Engineer: The target is a phage head completion protein from Bacilli, possibly just one domain of it.

Target sequence: MRTWIVFFKYKPIEGPEPGEEEEEELFGCWAKVDQVWSKDVELAKSNGTLTDVTITIRDPQGDYYPSNKDHITISAPQYQNVTFNVKHIQPDMQNKDFIKVIAEVMS

Starting minibinder: DESEAEILAKQSAGMIKFIFKIAKKIKNGKNPAKKLRSLIITLEDFIDILDDLDDDDELIKELKKIVKEIIKILKKLLKKLSQ

Here is the predicted structure of the unmutated complex.
Amino acid sequence: MRTWIVFFKYKPIEGPEPGEEEEEELFGCWAKVDQVWSKDVELAKSNGTLTDVTITIRDPQGDYYPSNKDHITISAPQYQNVTFNVKHIQPDMQNKDFIKVIAEVMS
Amino acid sequence: DESEAEILAKQSAGMIKFIFKIAKKIKNGKNPAKKLRSLIITLEDFIDILDDLDDDDELIKELKKIVKEIIKILKKLLKKLSQ
């Protein structure tokens, strides 16, 4: 686990101007970020269609429950200025102290 | 490419921001023991990252020392809250 990630959501800013939003940070943790390394992944990067990553984190155990409505930023050079949408959350069957979060690049 | 030190600094900044948010929640929030445990685990993972660096930098060594001291204090506090 070598990458800092932040889960967040958008919330409206209170005030006279409607439609303004800010990021509300929900949870931060160290994570392992995996992507499919294949010739197809290289082609997807070239075409700007890279989509899915698997993010492994320690189970927050009630401090935070990731939701498919949540978004992620990943503090790594290759993901600078990239926002992810949470797609799916599942337990890590190999290690019960961890969960896996499947996320895709937000267009 | 960014250097390892620049990458570490960016990730550490994110962690530190989160630590301050947790600290406020411990003071004002529900279930302080759970929040404190999360903080300890976050710092322990940071130590593992620092241990994995192939770097004999004196600053990294001093940072590890400081973080280990903080973890020790937080674990002591956690024991008090668990009684």

Every structure and outcome here is a prediction, and none rests on a binding measurement.

The first mutant is Ile22→Gln, in the binder's first helix, where the isoleucine has no steady contact with the target. How does it fare?

Analyst: It ranks higher and becomes the best design so far. Gln22 makes no steady contact either, while binder Gln11 loses a hydrogen bond to the target's Trp4 backbone and binder Lys17 loses its salt bridge to target Glu25. The contacts don't explain the gain.

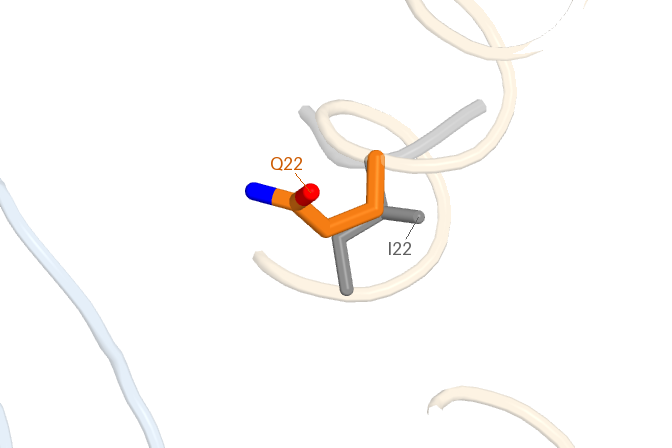
Ile22→Gln, with no target residue near enough to draw; close-ups show old side chains in gray, new ones in orange and target residues in blue. These views use one predicted model apiece and draw its polar contacts as dashes; the text counts only contacts that most of the models share.

Engineer: What about Ile7→Trp + Met15→Phe + Lys17→His + Phe18→Gln, all in the first helix? On the target, Ile7 rests on Pro77, Met15 on Trp4 and Trp30, and Phe18 on Trp4, Phe27 and Gly28, while Lys17 grazes Glu25.

Analyst: This is a far poorer predicted binder, with no reliable placement on the target. Reshaping several hydrophobic contacts at once may spoil the fit, but no single substitution can be blamed.

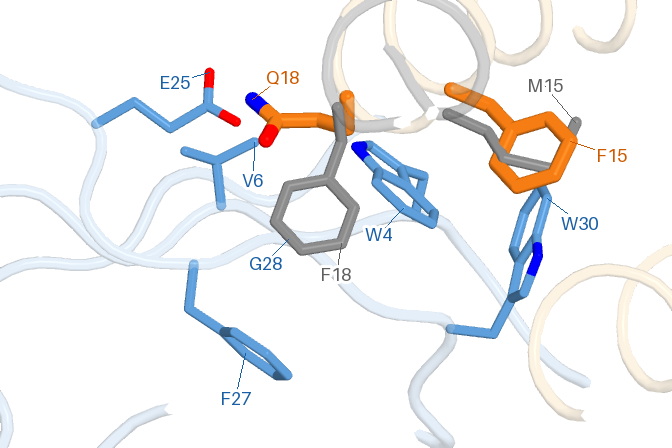
Phe18→Gln and Met15→Phe, laid onto the earlier pose, beside target Trp4, Phe27, Gly28 and Trp30.

Engineer: Take Glu2→Ser + Lys10→Asn + Phe18→Gln + Lys21→Tyr. Glu2 and Lys10 brush the target's Gln80, Phe18 covers its Trp4 and Phe27, and Lys21 forms a salt bridge with its Glu25.

Analyst: It ranks far lower. Gln18 keeps target Trp4 and hydrogen-bonds to the Gly28 backbone, but leaves Phe27. The other new residues make no steady contact, though binder Lys17 takes over the salt bridge. A small amide is probably a poor replacement for a ring on this aromatic patch.

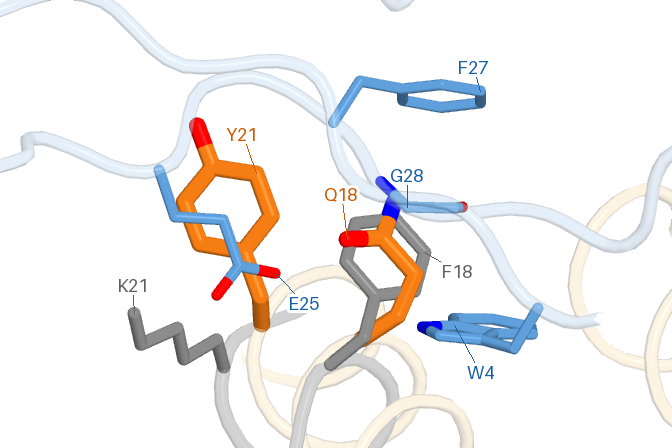
Phe18→Gln and Lys21→Tyr with target Trp4, Glu25, Phe27 and Gly28.

Engineer: And Met15→Leu + Lys21→Gly + Ser38→Asn + Asp45→Ala? Met15 touches both target tryptophans and Lys21 pairs with target Glu25. From the second helix, Ser38 hydrogen-bonds to target Asp63, and Asp45 lies against target Trp30 and pairs with Arg58.

Analyst: The set is predicted to be strongly deleterious. Leu15 still reaches both tryptophans, but the Glu25 and Arg58 salt bridges disappear, as does the one from binder Lys35 to target Asp63, which Asn38 only skims. Losing so much charge pairing is a plausible cause.

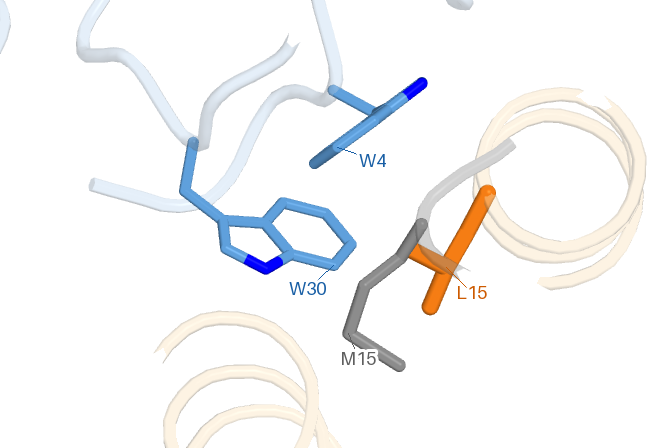
Met15→Leu against target Trp4 and Trp30.

Engineer: What does Thr42→Asn do alone? This second-helix threonine sits against the target's Trp4, with a backbone hydrogen bond to its Trp30.

Analyst: It is predicted to bind worse. Asn42 keeps both contacts and even adds a hydrogen bond to the target's Gly28 backbone. A more polar group may be costly to bury beside tryptophan, so an extra hydrogen bond need not pay.

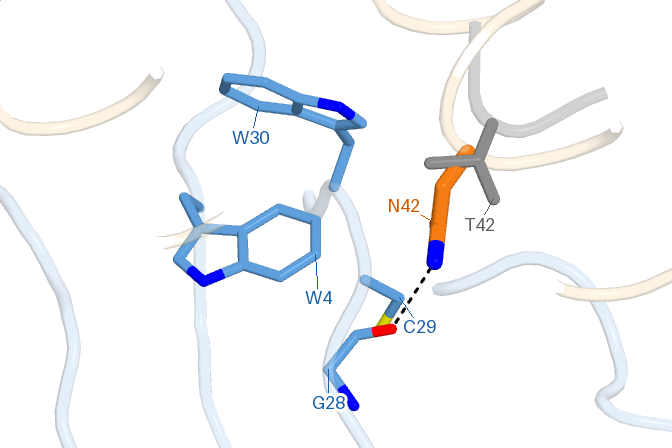
Thr42→Asn among target Trp4, Gly28, Cys29 and Trp30.

Engineer: Consider Gln11→Phe + Lys17→His + Lys21→Arg + Lys34→Asn. Gln11 lies against both target tryptophans and hydrogen-bonds to the target's Ser75 backbone. Lys17 grazes target Glu25, Lys21 pairs with it, and Lys34 bonds to the backbone of target Gln61.

Analyst: That mutant is far inferior by the score. His17 and Arg21 both engage target Glu25, but Asn34 has no steady partner. Phe11 touches target Thr3, Trp30 and Ser75, giving up Trp4 and the hydrogen bond. I suspect this spot needs a side chain that can bond to exposed backbone.

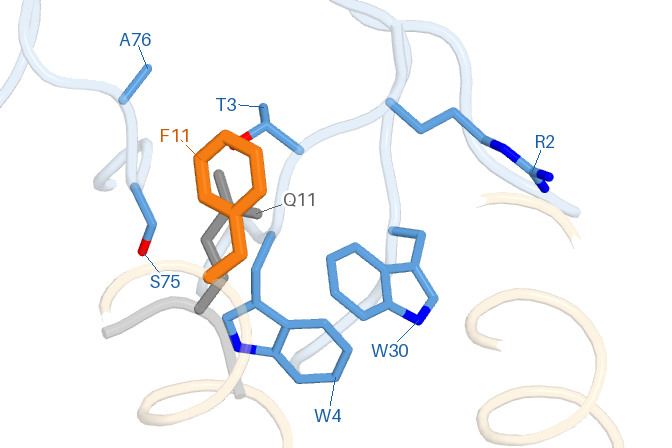
Gln11→Phe near target Thr3, Trp4, Trp30 and Ser75.

Engineer: How about Gln11→His + Gly14→Ser + Phe18→Tyr + Lys21→Arg? Gln11, Phe18 and Lys21 start with the contacts just described, and Gly14 is marginally in touch with target Trp4.

Analyst: It ranks lower. His11 keeps the bond to target Ser75 but leaves Trp4, which Ser14 now touches. Tyr18 adds a bond to the target's Gly28 backbone, and Arg21 keeps the salt bridge. Binder Ile41 and Asp45 slip off target Arg58 and Trp30, respectively, so local gains may come at the second helix's expense.

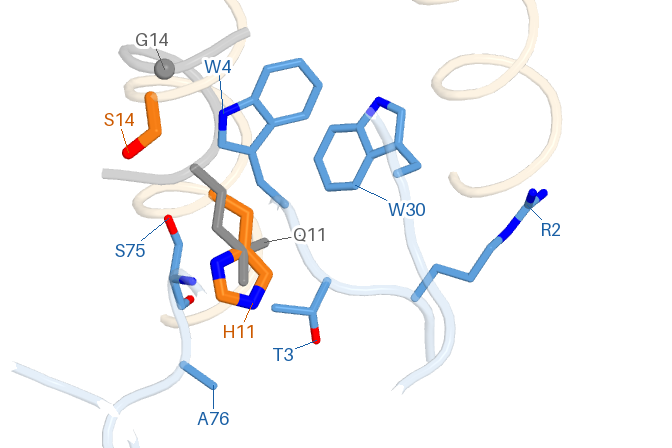
Gln11→His and Gly14→Ser near target Thr3, Trp4, Trp30 and Ser75.

Engineer: Next is Ile7→Val + Lys34→His + Asp48→Lys + Ile49→Tyr. On the target, Ile7 meets Pro77, Lys34 bonds to Gln61, Asp48 brushes Arg2, and Ile49 lies on Arg2 and Trp30.

Analyst: This is a poorer predicted binder. Val7 and Tyr49 keep the same partners, and His34 switches to a hydrogen bond with target Asp63. Lys48 puts a positive charge near target Arg58, making repulsion a reasonable suspect.

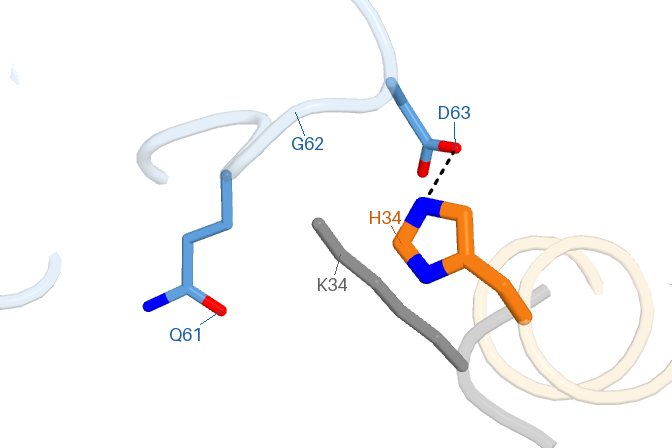
Lys34→His beside target Gln61, Gly62 and Asp63.

Engineer: What if Lys34→Ile comes alone, replacing the lysine that touches target Gln61 and bonds to its backbone?

Analyst: It is predicted to be neutral and is not kept. Ile34 rests against target Asp63 instead, so the hydrogen bond seems dispensable, or the new packing offsets its loss.

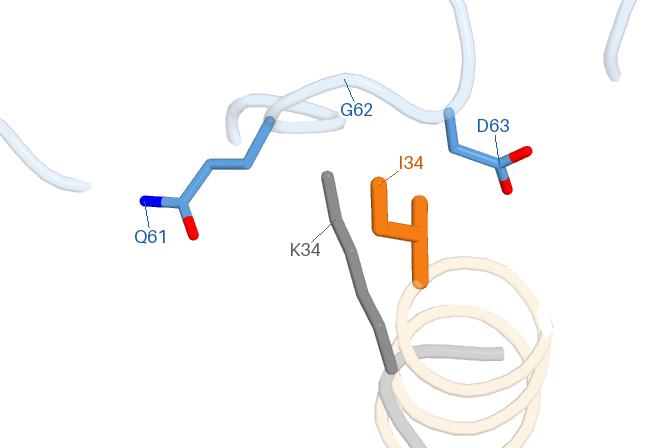
Lys34→Ile near target Gln61, Gly62 and Asp63.

Engineer: And Glu2→Ser + Lys34→Ile + Thr42→Pro + Phe46→Tyr? Their present target partners are Gln80, faintly, for Glu2, Gln61 for Lys34, Trp4 and Trp30 for Thr42, and Trp30 for Phe46.

Analyst: It ranks about level, so the best design so far stands. Ser2 has no steady contact, Ile34 again meets target Asp63, and Pro42 and Tyr46 preserve the tryptophan contacts. Proline often strains a helix, but its compact, nonpolar ring may suit this spot.

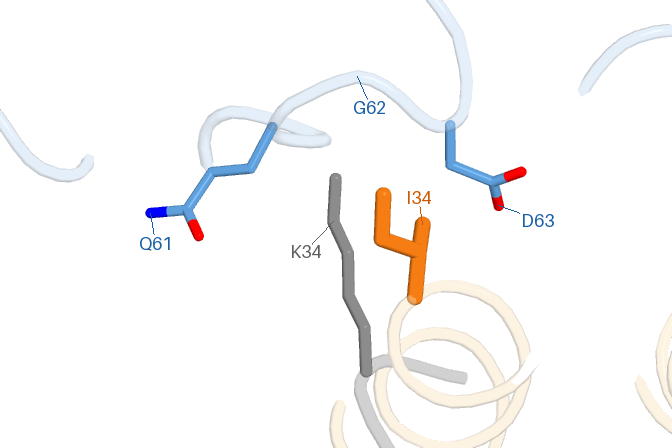
Lys34→Ile in the combined mutant, with target Gln61, Gly62 and Asp63.

Engineer: What of Lys10→Tyr + Gln11→Arg + Phe18→Leu + Asp45→Lys? Lys10 skims target Gln80, Gln11 and Phe18 flank target Trp4, and Asp45 pairs with target Arg58.

Analyst: It is predicted to bind far worse, and no dependable pose emerges. Reversing the charge facing target Arg58 could contribute, as could losing the ring at binder position 18 or the amide at 11.

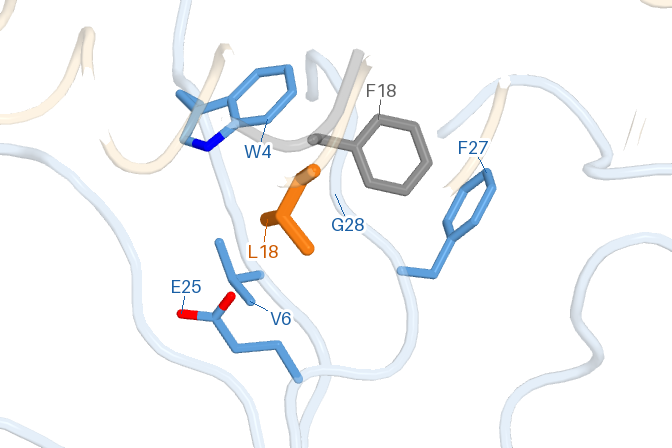
Phe18→Leu with target Trp4, Glu25, Phe27 and Gly28.

Engineer: Then comes Lys10→Glu + Gln11→His + Met15→Tyr + Lys17→Asn. Both lysines touch the target only lightly, at Gln80 and Glu25, while Gln11 and Met15 lie on its two tryptophans.

Analyst: It is inferior by the score. Tyr15 keeps both tryptophans and Asn17 has no steady contact. Glu10 reaches target Pro77, and His11 moves to target Met1, Thr3 and Ala76, with a backbone bond to Trp4. The helix appears to shift, drawing binder Phe18 off target Phe27 and Gly28, which may account for the decline.

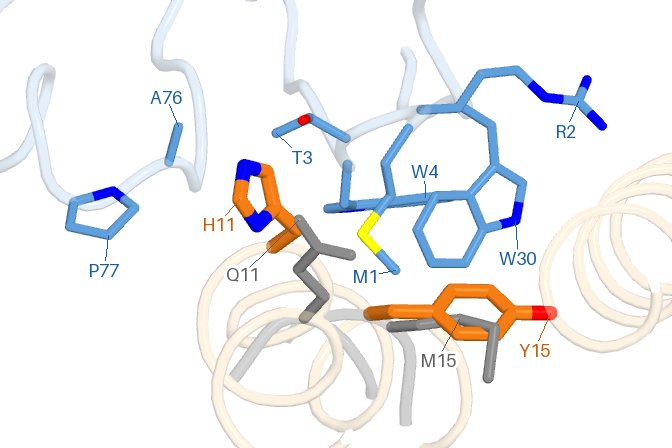
Gln11→His and Met15→Tyr, with the old binder laid onto the new pose, near target Met1, Thr3, Trp4 and Trp30.

Engineer: How does Phe18→Tyr + Lys35→Ile + Phe46→Leu + Asp48→Glu compare? On the target, Phe18 covers Trp4, Phe27 and Gly28, Lys35 pairs with Asp63, Phe46 lies on Trp30, and Asp48 grazes Arg2.

Analyst: The combination is predicted to be deleterious. Tyr18 and Leu46 keep their partners, and Glu48 gains salt bridges to target Arg2 and Arg58. However, target Asp63 loses its links to binder positions 35 and 38. That, or the smaller side chain on Trp30, may outweigh the gain.

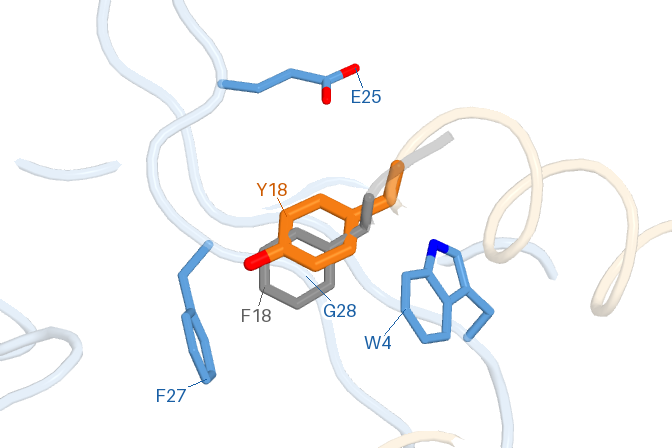
Phe18→Tyr against target Trp4, Phe27 and Gly28.

Engineer: What about Gly14→Glu + Lys34→Phe + Thr42→Arg + Asp45→Asn? Gly14 is just within reach of target Trp4, Lys34 bonds to target Gln61, Thr42 meets both target tryptophans, and Asp45 pairs with target Arg58.

Analyst: It ranks far lower. Glu14 hardly engages, and Phe34 lies on target Gly62 and Asp63. Arg42 abandons the tryptophans for target Phe27, Gly28, Cys29 and Asp63, while uncharged Asn45 loses the salt bridge. The new contacts probably cannot replace those central ones.

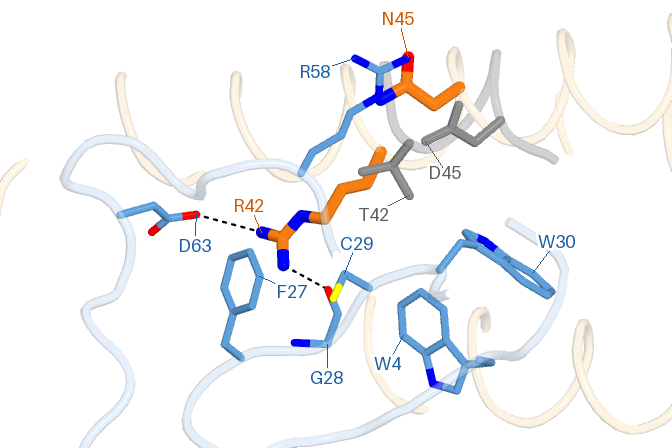
Thr42→Arg and Asp45→Asn among target Trp4, Phe27, Trp30, Arg58 and Asp63.

Engineer: Take Ile7→Ser + Gly14→Lys + Phe46→Tyr + Asp48→Glu. Ile7 rests on target Pro77 and Phe46 on target Trp30, while Gly14 and Asp48 only brush target Trp4 and Arg2, respectively.

Analyst: This mutant is superior by the score and becomes the best design so far. Ser7 and Tyr46 keep their partners. Lys14 lies along target Trp4 and hydrogen-bonds to Ser75, Glu48 pairs with target Arg2, and binder Gln11 regains its bond to the Trp4 backbone. Longer side chains at 14 and 48 plausibly close gaps, though neither substitution appears alone.

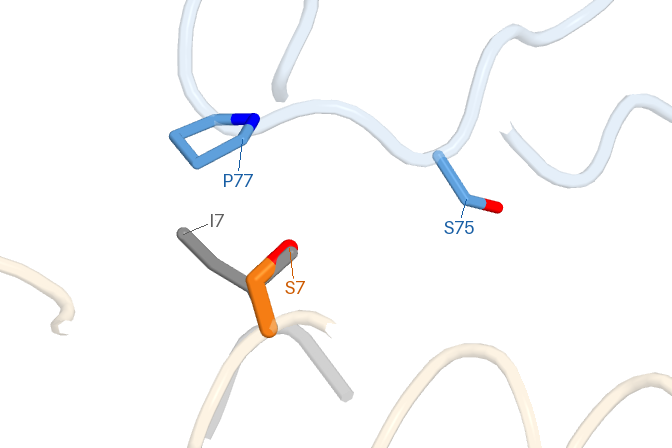
Ile7→Ser beside target Ser75 and Pro77.

Engineer: And Asp1→Ser, at the binder's N-terminus, which has no steady target contact?

Analyst: It is predicted to be neutral and is not carried forward. Ser1 makes no steady contact either, so the position probably matters little.

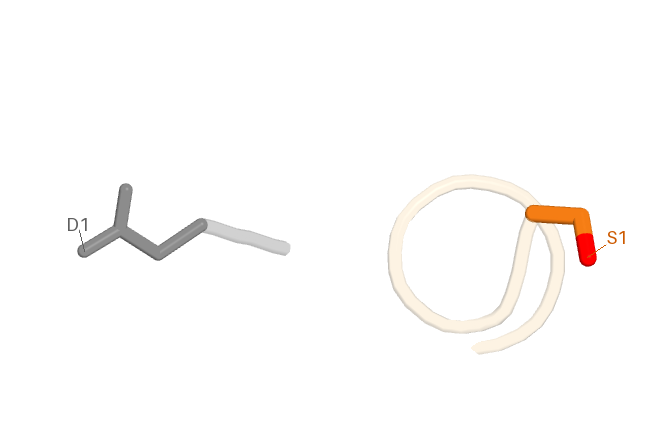
Asp1→Ser, with the old binder laid onto the new pose and no target residue near enough to draw.

Engineer: What does Lys21→Arg do by itself, given the lysine's salt bridge to target Glu25?

Analyst: The ranking hardly moves, and lysine stays. Arg21 forms the same salt bridge, suggesting that either positive side chain serves.

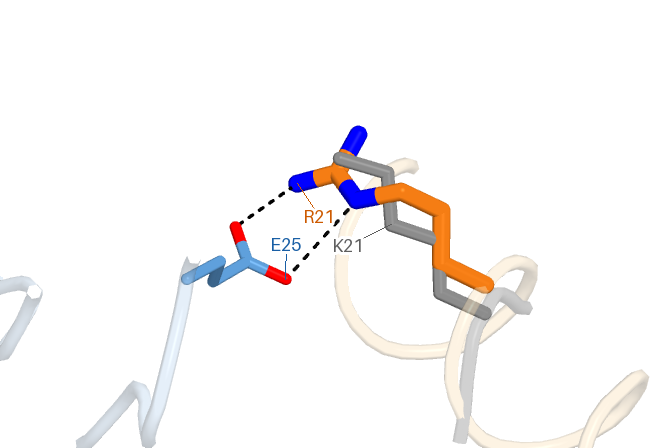
Lys21→Arg facing target Glu25.

Engineer: Consider Gln11→Glu + Ser12→Asp + Thr42→Phe + Tyr46→Trp. Gln11 now bonds to target Thr3 and the Trp4 backbone and touches Trp30 and Ser75. Thr42 meets target Trp4, and Tyr46 lies on target Trp30, which Ser12 skims.

Analyst: It is a far poorer predicted binder, without a trustworthy pose. Burying two acids beside the tryptophans could be costly, and the larger rings may crowd them, but these effects cannot be separated.

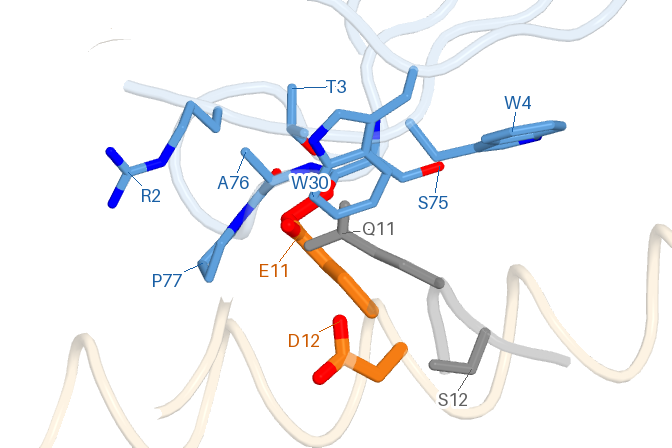
Gln11→Glu and Ser12→Asp near target Thr3, Trp4, Trp30 and Ser75.

Engineer: How about Ser12→Gly + Lys21→Arg + Lys34→Ile + Ser82→Thr? Ser12 skims target Trp30, Lys21 pairs with target Glu25, Lys34 now lies on target Asp63, and Ser82, in the third helix, has no steady contact.

Analyst: It is predicted to bind better and is kept. All four positions contact the target much as before. Binder Glu4 gains target Met1, while binder Ser7 and Gln11 release target Pro77 and Thr3, respectively. Lys21→Arg and Lys34→Ile were each neutral alone, and the contacts offer no clear reason for the improvement.

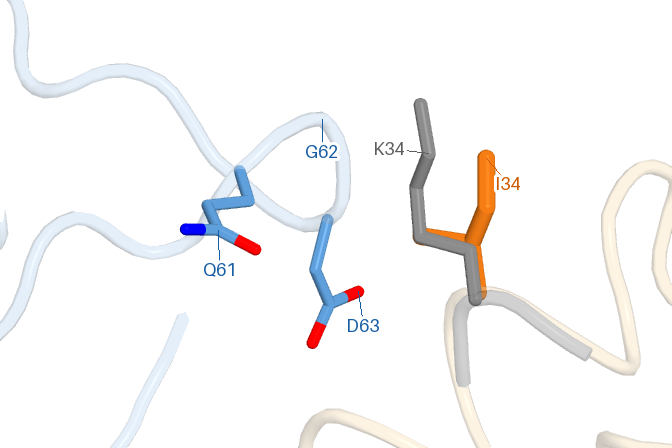
Lys34→Ile alongside target Gln61, Gly62 and Asp63.

Engineer: Which design is best overall?

Analyst: That one, which ranks far above the start and has a confidently predicted interface. It carries Ile7→Ser + Ser12→Gly + Gly14→Lys + Lys21→Arg + Ile22→Gln + Lys34→Ile + Phe46→Tyr + Asp48→Glu + Ser82→Thr.

Final sequence: DESEAESLAKQGAKMIKFIFRQAKKIKNGKNPAIKLRSLIITLEDYIEILDDLDDDDELIKELKKIVKEIIKILKKLLKKLTQ

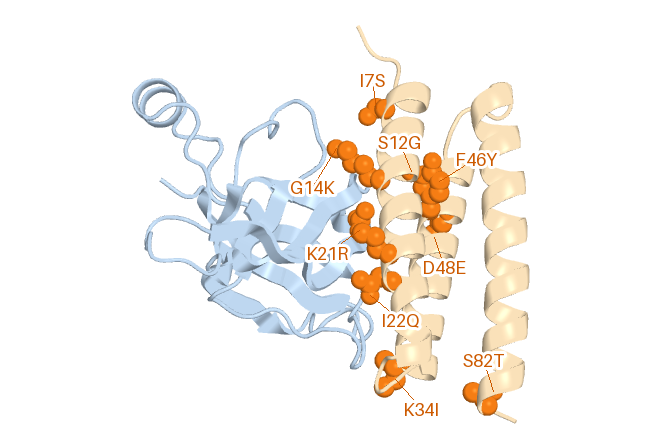
The final complex, with the target pale blue, the binder pale orange and side chains that differ from the start as orange spheres.

Engineer: So what does this target want from a binder?

Analyst: The predictions favor covering its Trp4 and Trp30 with two helices. On the binder, that means Met15, Phe18, a compact residue such as threonine at 42, phenylalanine or tyrosine at 46, and Ile49. Gln11 and Lys14 combine packing with hydrogen bonds to the target's Trp4 backbone and Ser75, respectively.

Around that core, they favor complementary charges: binder Asp45 and Glu48 toward target Arg2 and Arg58, lysine or arginine at 21 toward target Glu25, and Lys35, supported by Ser38, toward target Asp63. Binder position 34 accepts lysine or isoleucine.

They disfavor asparagine or bulky residues at binder position 42, positive charge at 45 or 48, and replacing Gln11, Met15, Phe18 or Asp45. Apart from Thr42→Asn, those warnings come from combined substitutions, so each is an inference.